Scientist: The target is bacterial ribonuclease 3: MIKKLGYKFKNPGLLKTALTHSSFANETSVESNERLEFLGDAILGCVVARFLYDHYPQASEGILSKMRSALVSRTNFARFARELGIDKEILLGKGEELTGGRERESNLTGAFEAVIGAVYLEAGYRKAFQITSRLIKSCLEKREIFMDYKTTLQELVQKKSGSTPRYKVVLEEGPPHSKYFHVEVKVARRVLGKGSGRSKKEAEQAAAKKGLENLETSGQAESSR

The starting binder is: SEEEENEEEIEYLEEIREAAYEIMERLGNADEDDEDAEENKERFSLLMGFAYKIDERIAKLEQ

This is the structural model for those sequences.
């Protein structure tokens, strides 16, 4: 049972098949997840495309296509598998386990696709869409990826207003070997974000990240104390 | 009026979203053999989330 999935299978055997890697299937003479993976791959393509269509109504087809490629990537589906705990539940043969198969992205991606295929068979398109949409929304909201926030903020602000963000160290603290910097980023005369770090560059990136977040909420600074 | 304030905020958000899409288009068209390919993919993903939140905000203001 995968509790984080948000769906309880009526046929536990279907879920077990979805979690059965070919290496385990070969050792135990049971069906592998490969047919469910095949089905799930198609369903996920449709579900992801529909999500993007619904949530990015102003995006061109070219941008939507690139967004879809990013979301259906092996790395991203492996991340979804780990978020659901599929990495802990996948059934692997002894050799596959010993060679790191439980951490292998291709195995995790295949299992995720197979689980979604199984959900589709038992509960239909709408349930597969609900589960996948929740995972996509969580992914899009986290913003935990490596990013040059200063460059991104510069481009957004300059395109919108012609202004250039300015960074200023407003506080330094700690001993010379372990300084900690507090930085503000301003656009025109308004503080857009604040950040800190063990170097000026790190603090500036943190401030830029907050500036981007504040652009998303646009009205927050006017209503604050 | 609240309606006028919402329309002004929507226009602001739409302009920022358009800028984000322009950056995403450039990043998405970048050569995958580029030295910066992984950074470009990560920036694209951040901007996907940024644009997603902007559209959610606009939808709420239009309700």
């Amino acid at each position: 049972m995968i509790k984080k999935l948000g769906y309880k299978f009526k046929n536990p055997g279907l879920l077990k098949t979805a979690l059965t890697h070919s290496s385990f299937a070969n050792e135990t003479s049971v069906e592998s997840n490969e047919r469910l993976e095949f089905l799930g791959d198609a369903i996920l393509g449709c579900v992801v495309a529909r999500f993007l269509y619904d949530h990015y109504p102003q995006a061109s087809e070219g941008i939507l296509s690139k967004m879809r490629s990013a979301l259906v990537s092996r790395t991203n589906f492996a991340r979804f598998a780990r978020e659901l705990g599929i990495d802990k539940e996948i059934l692997l043969g002894k050799g596959e386990e010993l060679t790191g198969g439980r951490e292998r992205e291709s195995n995790l991606t295949g299992a995720f696709e197979a689980v979604i295929g199984a959900v589709y068979l038992e509960a239909g398109y709408r349930k597969a869409f609900q589960i996948t949409s929740r995972l996509i929304k969580s992914c899009l909201e986290k913003r935990e990826i490596f990013m040059d926030y200063k460059t991104t903020l510069q481009e957004l602000v300059q395109k919108k207003s012609g202004s250039t963000p300015r960074y200023k160290v407003v506080l330094e603290e700690g001993p010379p070997h372990s300084k900690y910097f507090h930085v503000e980023v301003k656009v025109a005369r308004r503080v857009l974000g604040k950040g800190s770090g063990r170097s000026k560059k790190e603090a500036e990136q943190a401030a830029a990240k907050k500036g981007l977040e504040n652009l998303e909420t646009s009205g927050q600074a006017e209503s604050s104390r | 009026s609240e309606e006028e304030e919402n329309e002004e905020e929507i226009e602001y958000l739409e302009e920022i979203r358009e800028a984000a899409y322009e950056i995403m288009e450039r990043l998405g068209n970048a050569d995958e053999d580029d030295e910066d390919a992984e950074e470009n993919k990560e920036r694209f993903s951040l901007l996907m989330g940024f644009a997603y939140k902007i559209d959610e905000r606009i939808a709420k203001l239009e309700q």

All structures and binding outcomes here are computed, not measured.

The first trial changes binder Phe44, which rests against target Lys66 and Met67, to Asp. What happens?

Colleague: Predicted affinity falls, and the binder has no reliable placement. A short, charged side chain probably cannot replace a ring against these largely hydrocarbon partners. The start remains the parent sequence, the best so far, on which each trial builds.

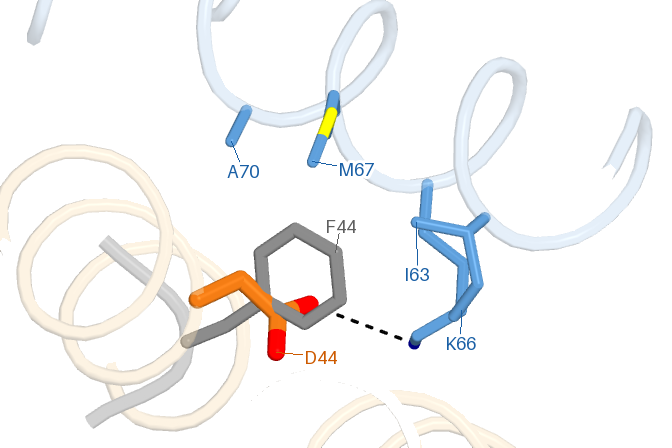
Binder Phe44 (old side chain, gray) to Asp (new, orange), near target Lys66 and Met67 (blue). Only one of the repeated predictions is pictured each time, with dashes for its possible hydrogen bonds; only those that persist from model to model count as bonds in the text.

Scientist: What about binder Tyr12 to Ser, Ile16 to Tyr, Gly49 to Val and Tyr52 to Ser?

Colleague: Tyr12 and Ile16 touch target Lys160, Gly49 grazes Leu140, and Tyr52 meets His55, Tyr56, Lys137 and Leu140. Predicted affinity holds level, so the parent stays. Ser12 hydrogen-bonds to target Lys160, Tyr16 reaches Leu156 and Leu215, and Val49 meets Leu140, perhaps offsetting Ser52 keeping only Tyr56.

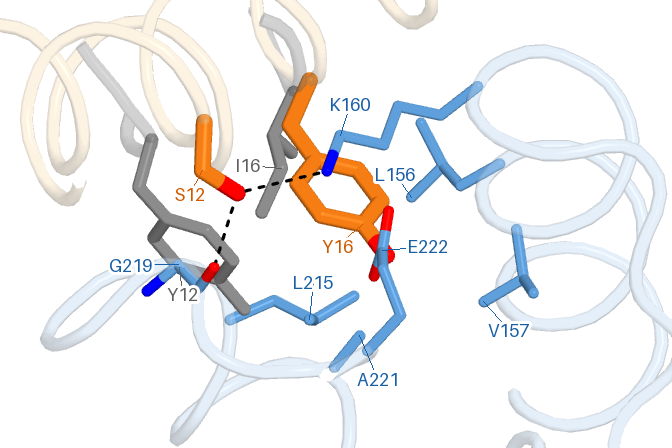
Binder Ile16 to Tyr and Tyr12 to Ser, near target Leu156, Lys160 and Gly219.

Scientist: And binder Tyr21 to Leu with Ile54 to Arg?

Colleague: Tyr21 lies against target Tyr56, Gln58 and Ala59, while Ile54 skims Glu216. The calculation disfavors the pair. With no dependable pose, the contacts cannot say why.

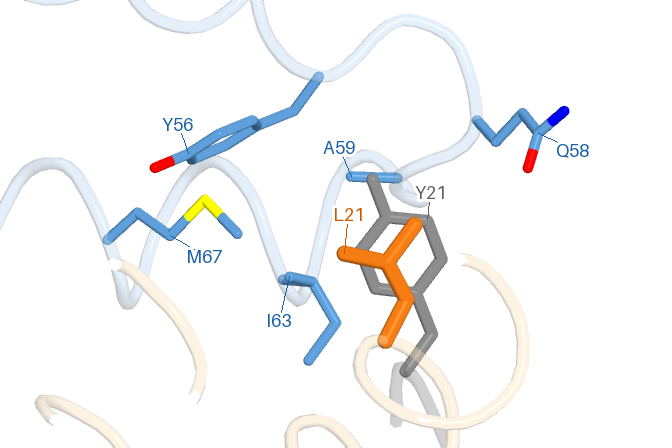
Binder Tyr21 to Leu, near target Tyr56, Gln58 and Ala59.

Scientist: How about binder Arg17 to Lys, Gly28 to Phe, Glu42 to Gln and Phe50 to His?

Colleague: Arg17 and Gly28 brush target Gln58 and Lys66 respectively, Glu42 touches Ile145, and Phe50 covers Leu156, Leu212, Leu215 and Glu216. Predicted affinity hardly moves, and the parent stands. His50 gives up some leucine packing but hydrogen-bonds to target Glu216, while Phe28 gains Gly62, Ile63 and Lys66, possibly an even trade.

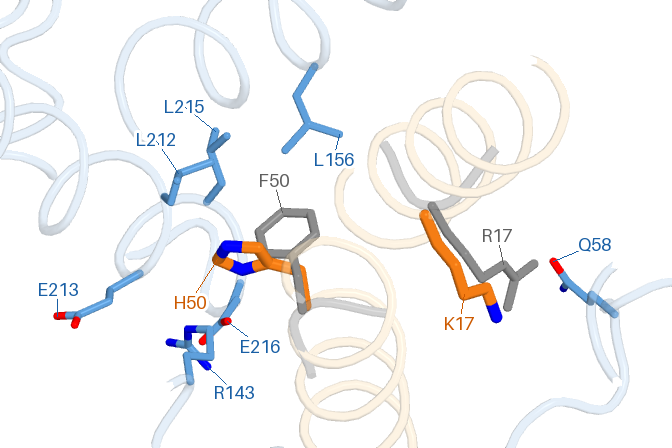
Binder Phe50 to His and Arg17 to Lys, near target Gln58, Leu212 and Glu216.

Scientist: Next come binder Arg17 to Ile, Leu47 to Met, Met48 to Leu and Lys53 to Arg.

Colleague: Arg17 grazes target Gln58, and Leu47 touches Thr152 and Leu156. Met48 nestles against target Met67, Leu71 and Leu140, and Lys53 forms a salt bridge with Glu216. The set is disfavored, with no trustworthy pose. Even conservative swaps may spoil a fit, though no single mutation can be blamed.

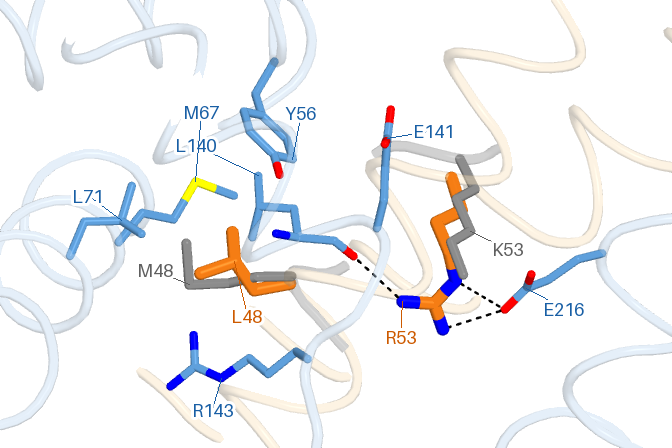
Binder Met48 to Leu and Lys53 to Arg, near target Met67, Leu140 and Glu216.

Scientist: And binder Met48 to Gln alone, against that same target patch of Met67, Leu71 and Leu140?

Colleague: Predicted affinity falls, and the placement becomes uncertain. Gln is similar in length to Met, so its polar amide is the likely misfit among these oily residues.

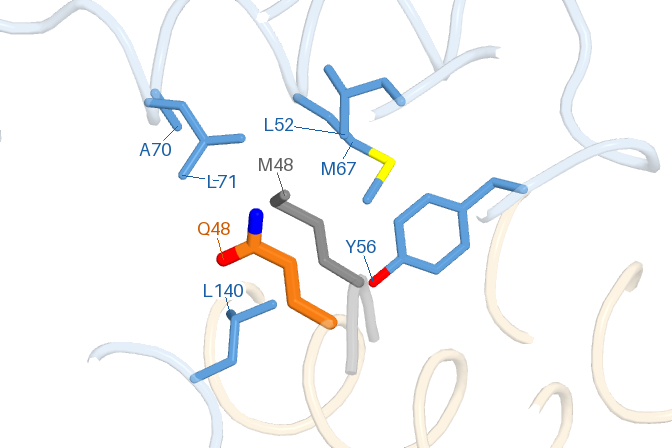
Binder Met48 to Gln, near target Met67, Leu71 and Leu140.

Scientist: Binder Asp55 only brushes target His55 and Pro57. What does Asp55 to Asn do?

Colleague: Predicted affinity rises sharply, making this the parent sequence. Asn55 hydrogen-bonds to the backbone of target His55 and rests on Pro57. The amide removes a charge and can donate a hydrogen bond, which probably explains the gain. Binder Tyr21 and Glu25 also gain hydrogen bonds, to the target's Pro57 backbone and Ser60 respectively.

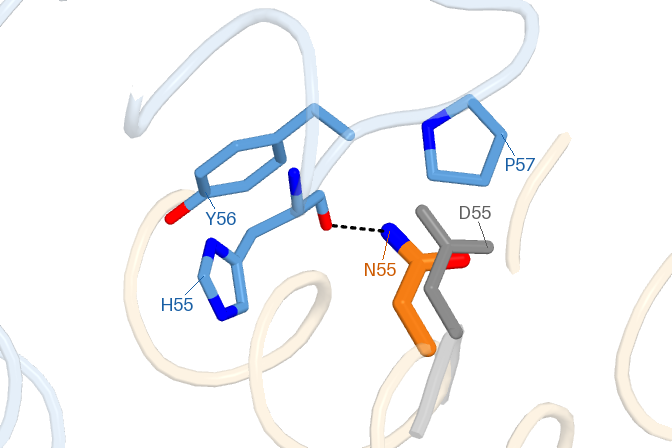
Binder Asp55 to Asn, near target His55 and Pro57.

Scientist: What about binder Tyr21 to Leu by itself?

Colleague: Besides that backbone bond, Tyr21 touches target Tyr56, Gln58, Ala59 and Ile63. The mutation is disfavored. Leu keeps only Gln58 and Ile63 and has no hydroxyl, so lost packing and bonding plausibly matter in this parent.

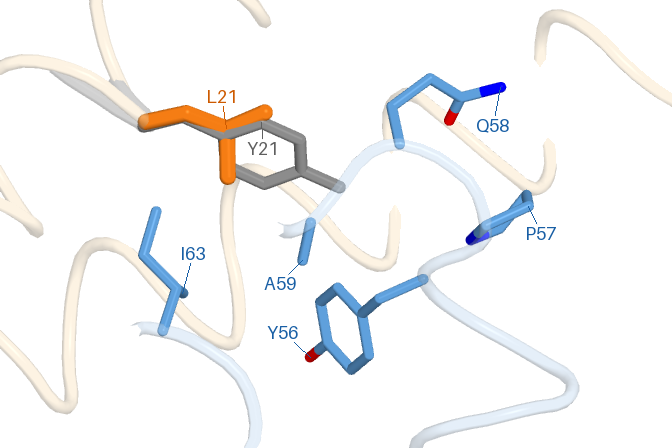
Binder Tyr21 to Leu, near target Pro57, Gln58 and Ile63.

Scientist: And binder Leu46 to Ile with Gly49 to Lys?

Colleague: Leu46 touches target Met147, Tyr149 and Thr152, while Gly49 scarcely reaches Leu140 and Arg143. The calculation favors the pair, and both are carried forward. Ile46 keeps the same partners, and Lys49 lies along target Leu140 and forms a salt bridge with Glu144. That added reach may help, though neither mutation is tested alone.

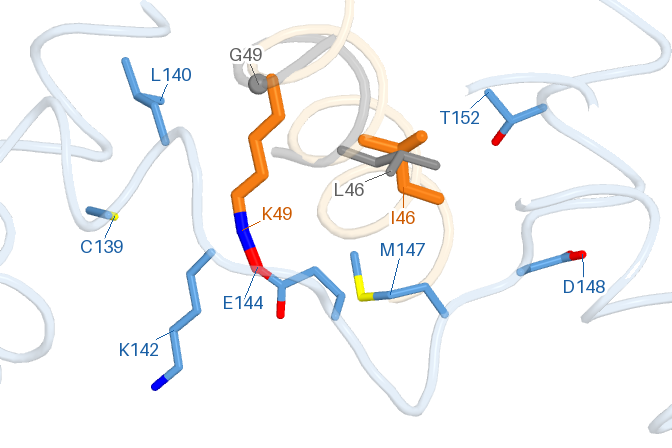
Binder Leu46 to Ile and Gly49 to Lys, near target Leu140, Glu144 and Met147.

Scientist: What of binder Glu25 to Gln and Glu39 to Gln?

Colleague: Glu25 hydrogen-bonds to target Ser60 and touches Ile63, while Glu39 has no steady partner. Predicted affinity is essentially unchanged, so neither mutation is kept. Gln25 makes the same contacts, suggesting that charge is unnecessary there.

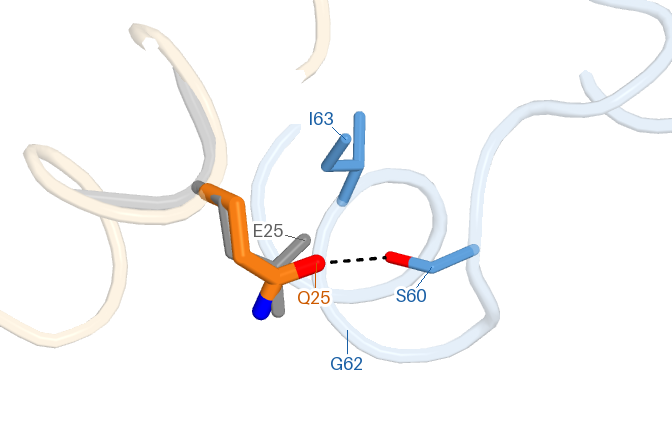
Binder Glu25 to Gln, near target Ser60 and Ile63.

Scientist: Binder Glu42 now leans on target Met147. How does Glu42 to Gln fare?

Colleague: The calculation is indifferent, and the parent stays. The similarly shaped Gln preserves that contact.

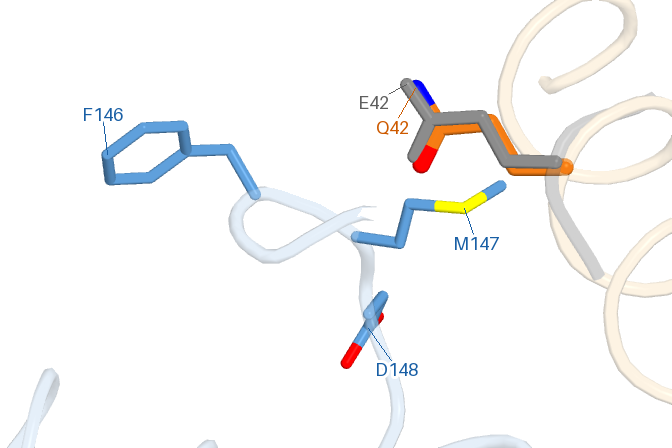
Binder Glu42 to Gln, near target Met147.

Scientist: And binder Ile16 to Thr, where Ile touches target Leu156, Lys160 and Leu215?

Colleague: Predicted affinity stays about level, leaving the parent in place. Thr loses the leucines but hydrogen-bonds to target Lys160, which may compensate.

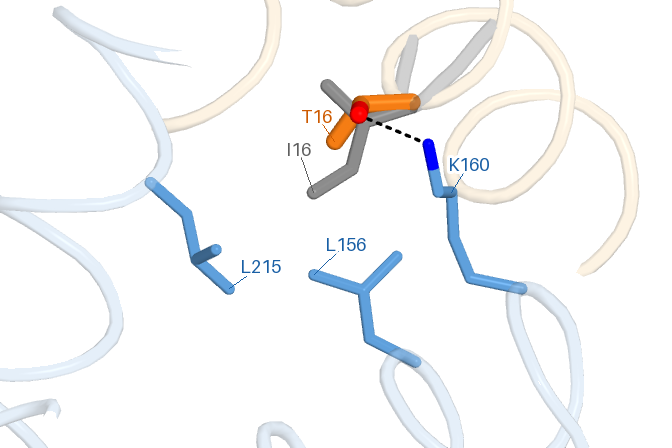
Binder Ile16 to Thr, near target Leu156, Lys160 and Leu215.

Scientist: Suppose binder Ile16 to Thr comes with Tyr12 to Asp, Gly28 to Ala and Phe50 to Ala?

Colleague: Ile16 sits as before, Tyr12 contacts target Lys160, Ser218 and the Leu215 backbone, Gly28 skims Lys66, and Phe50 covers its leucine patch and Glu216. Predicted affinity rises, and all four enter the parent sequence. Asp12 forms a salt bridge with target Lys160 and a hydrogen bond with Ser218, and Thr16 also bonds to Lys160. Ala28 meets target Lys66, while Ala50 retains only Glu216. Polar pairing around Lys160 is a plausible reason, but the credit belongs to the group.

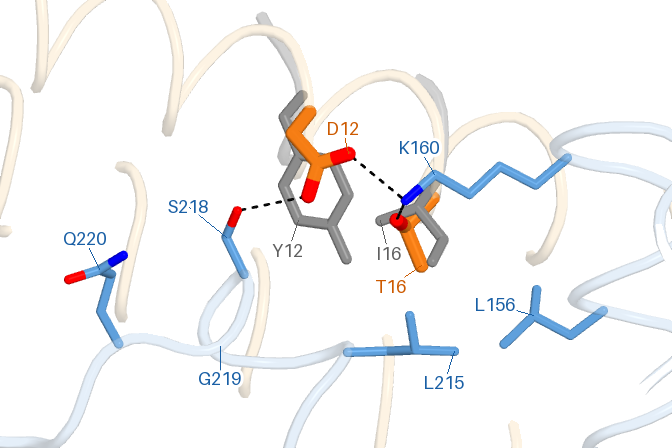
Binder Tyr12 to Asp and Ile16 to Thr, near target Lys160 and Ser218.

Scientist: What about binder Tyr21 to Leu with Glu39 to Gln on this parent?

Colleague: Tyr21 bonds to the target's Pro57 backbone and touches Gln58, Ala59 and Ile63, while Glu39 lacks a stable contact. Predicted affinity barely shifts, and the parent stays. Leu loses the bond but this time keeps the packing, and binder Arg17 and Asn55 engage target Gln58. The cost of losing Tyr21 seems to depend on its surroundings.

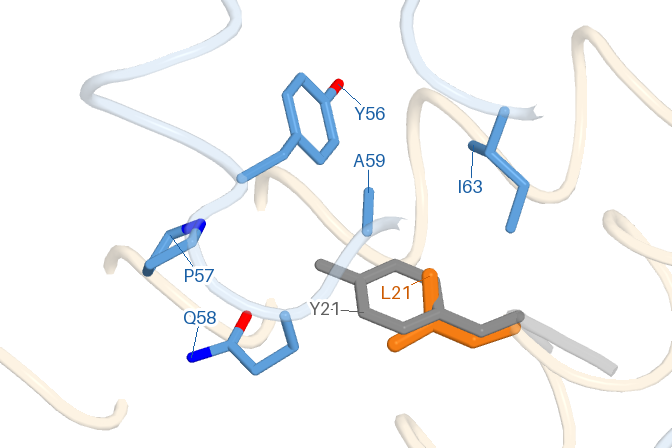
Binder Tyr21 to Leu, near target Gln58, Ala59 and Ile63.

Scientist: And binder Glu25 to Gln with Glu39 to Gln here?

Colleague: Glu25 still meets target Ser60 and Ile63, and Glu39 remains unpartnered. Again the calculation shows no real preference, so the parent stands. Gln25 preserves both contacts, which probably explains the tolerance.

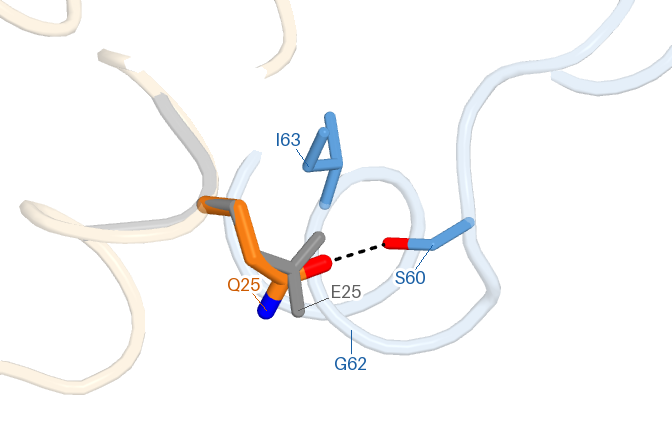
Binder Glu25 to Gln, near target Ser60, Gly62 and Ile63.

Scientist: Next come binder Asp12 to Lys, Lys49 to Phe, Ala50 to Met and Asn55 to Arg.

Colleague: Asp12 pairs with target Lys160, Ala50 touches Glu216, and Lys49 and Asn55 bond to the backbones of target Lys142 and His55 respectively. Predicted affinity falls steeply. Phe49 and Met50 add packing, but the salt bridge and both backbone bonds vanish. Those losses likely outweigh the extra hydrophobic contact, though their shares are unknown.

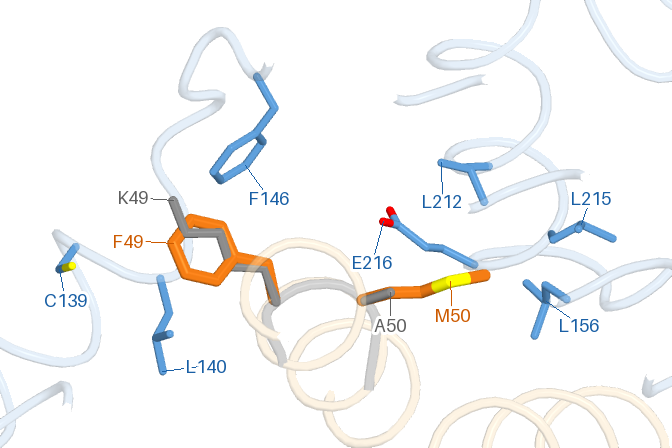
Binder Lys49 to Phe and Ala50 to Met, near target Leu140, Phe146 and Leu212.

Scientist: And binder Arg43 to Ser, Tyr52 to Asp, Asn55 to Leu and Arg57 to Tyr?

Colleague: Arg43 touches target Thr151, and Tyr52 lies against Phe51, His55, Tyr56 and Leu140. Asn55 holds its backbone bond, and Arg57 grazes target Glu216, Thr217 and Gln220. The calculation strongly disfavors the set and finds no reliable pose. A charge in the aromatic patch and the lost amide are possible causes, neither isolated.

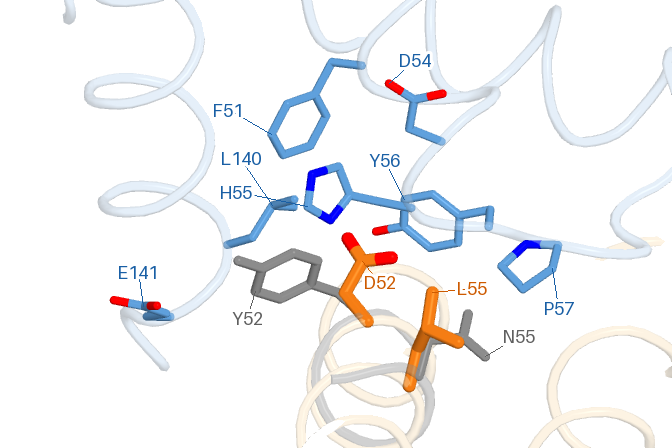
Binder Tyr52 to Asp and Asn55 to Leu, laid onto the parent's pose near target Phe51, His55 and Tyr56.

Scientist: Which design is best overall?

Colleague: The one carrying binder Asp12, Thr16, Ala28, Ile46, Lys49, Ala50 and Asn55, with predicted affinity far above the start: SEEEENEEEIEDLEETREAAYEIMERLANADEDDEDAEENKERFSILMKAAYKINERIAKLEQ

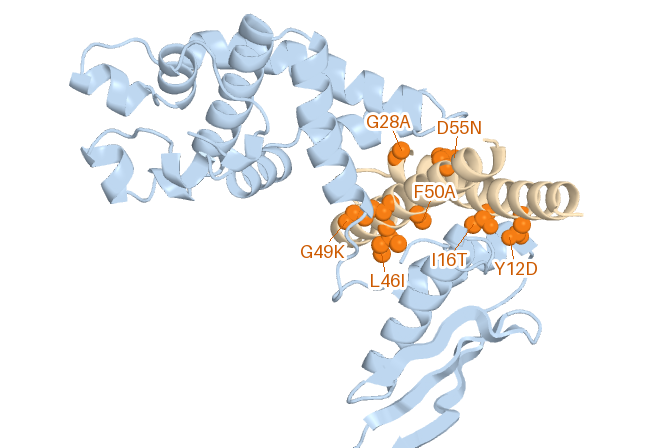
The final complex, with the target pale blue, the binder pale orange and the changed side chains as orange spheres.

Scientist: So what does this target want from a binder?

Colleague: The predictions favor a hydrophobic center, with binder Phe44 and Met48 against the patch around target Met67 and, less certainly, an aromatic Tyr52 beside target Tyr56. Around it they favor well-matched polar groups, most clearly a neutral amide at binder position 55 for the target's His55 backbone. Binder Asp12 and Thr16 facing target Lys160, and binder Lys49 along target Leu140, are favored within combinations.

On the binder, Tyr is the safer choice at 21, positions 25, 39 and 42 accept Glu or Gln, and 50 need not be bulky. The predictions argue against Asp at 44, Gln at 48, and trading the polar contacts at 12, 49 and 55 together for larger side chains.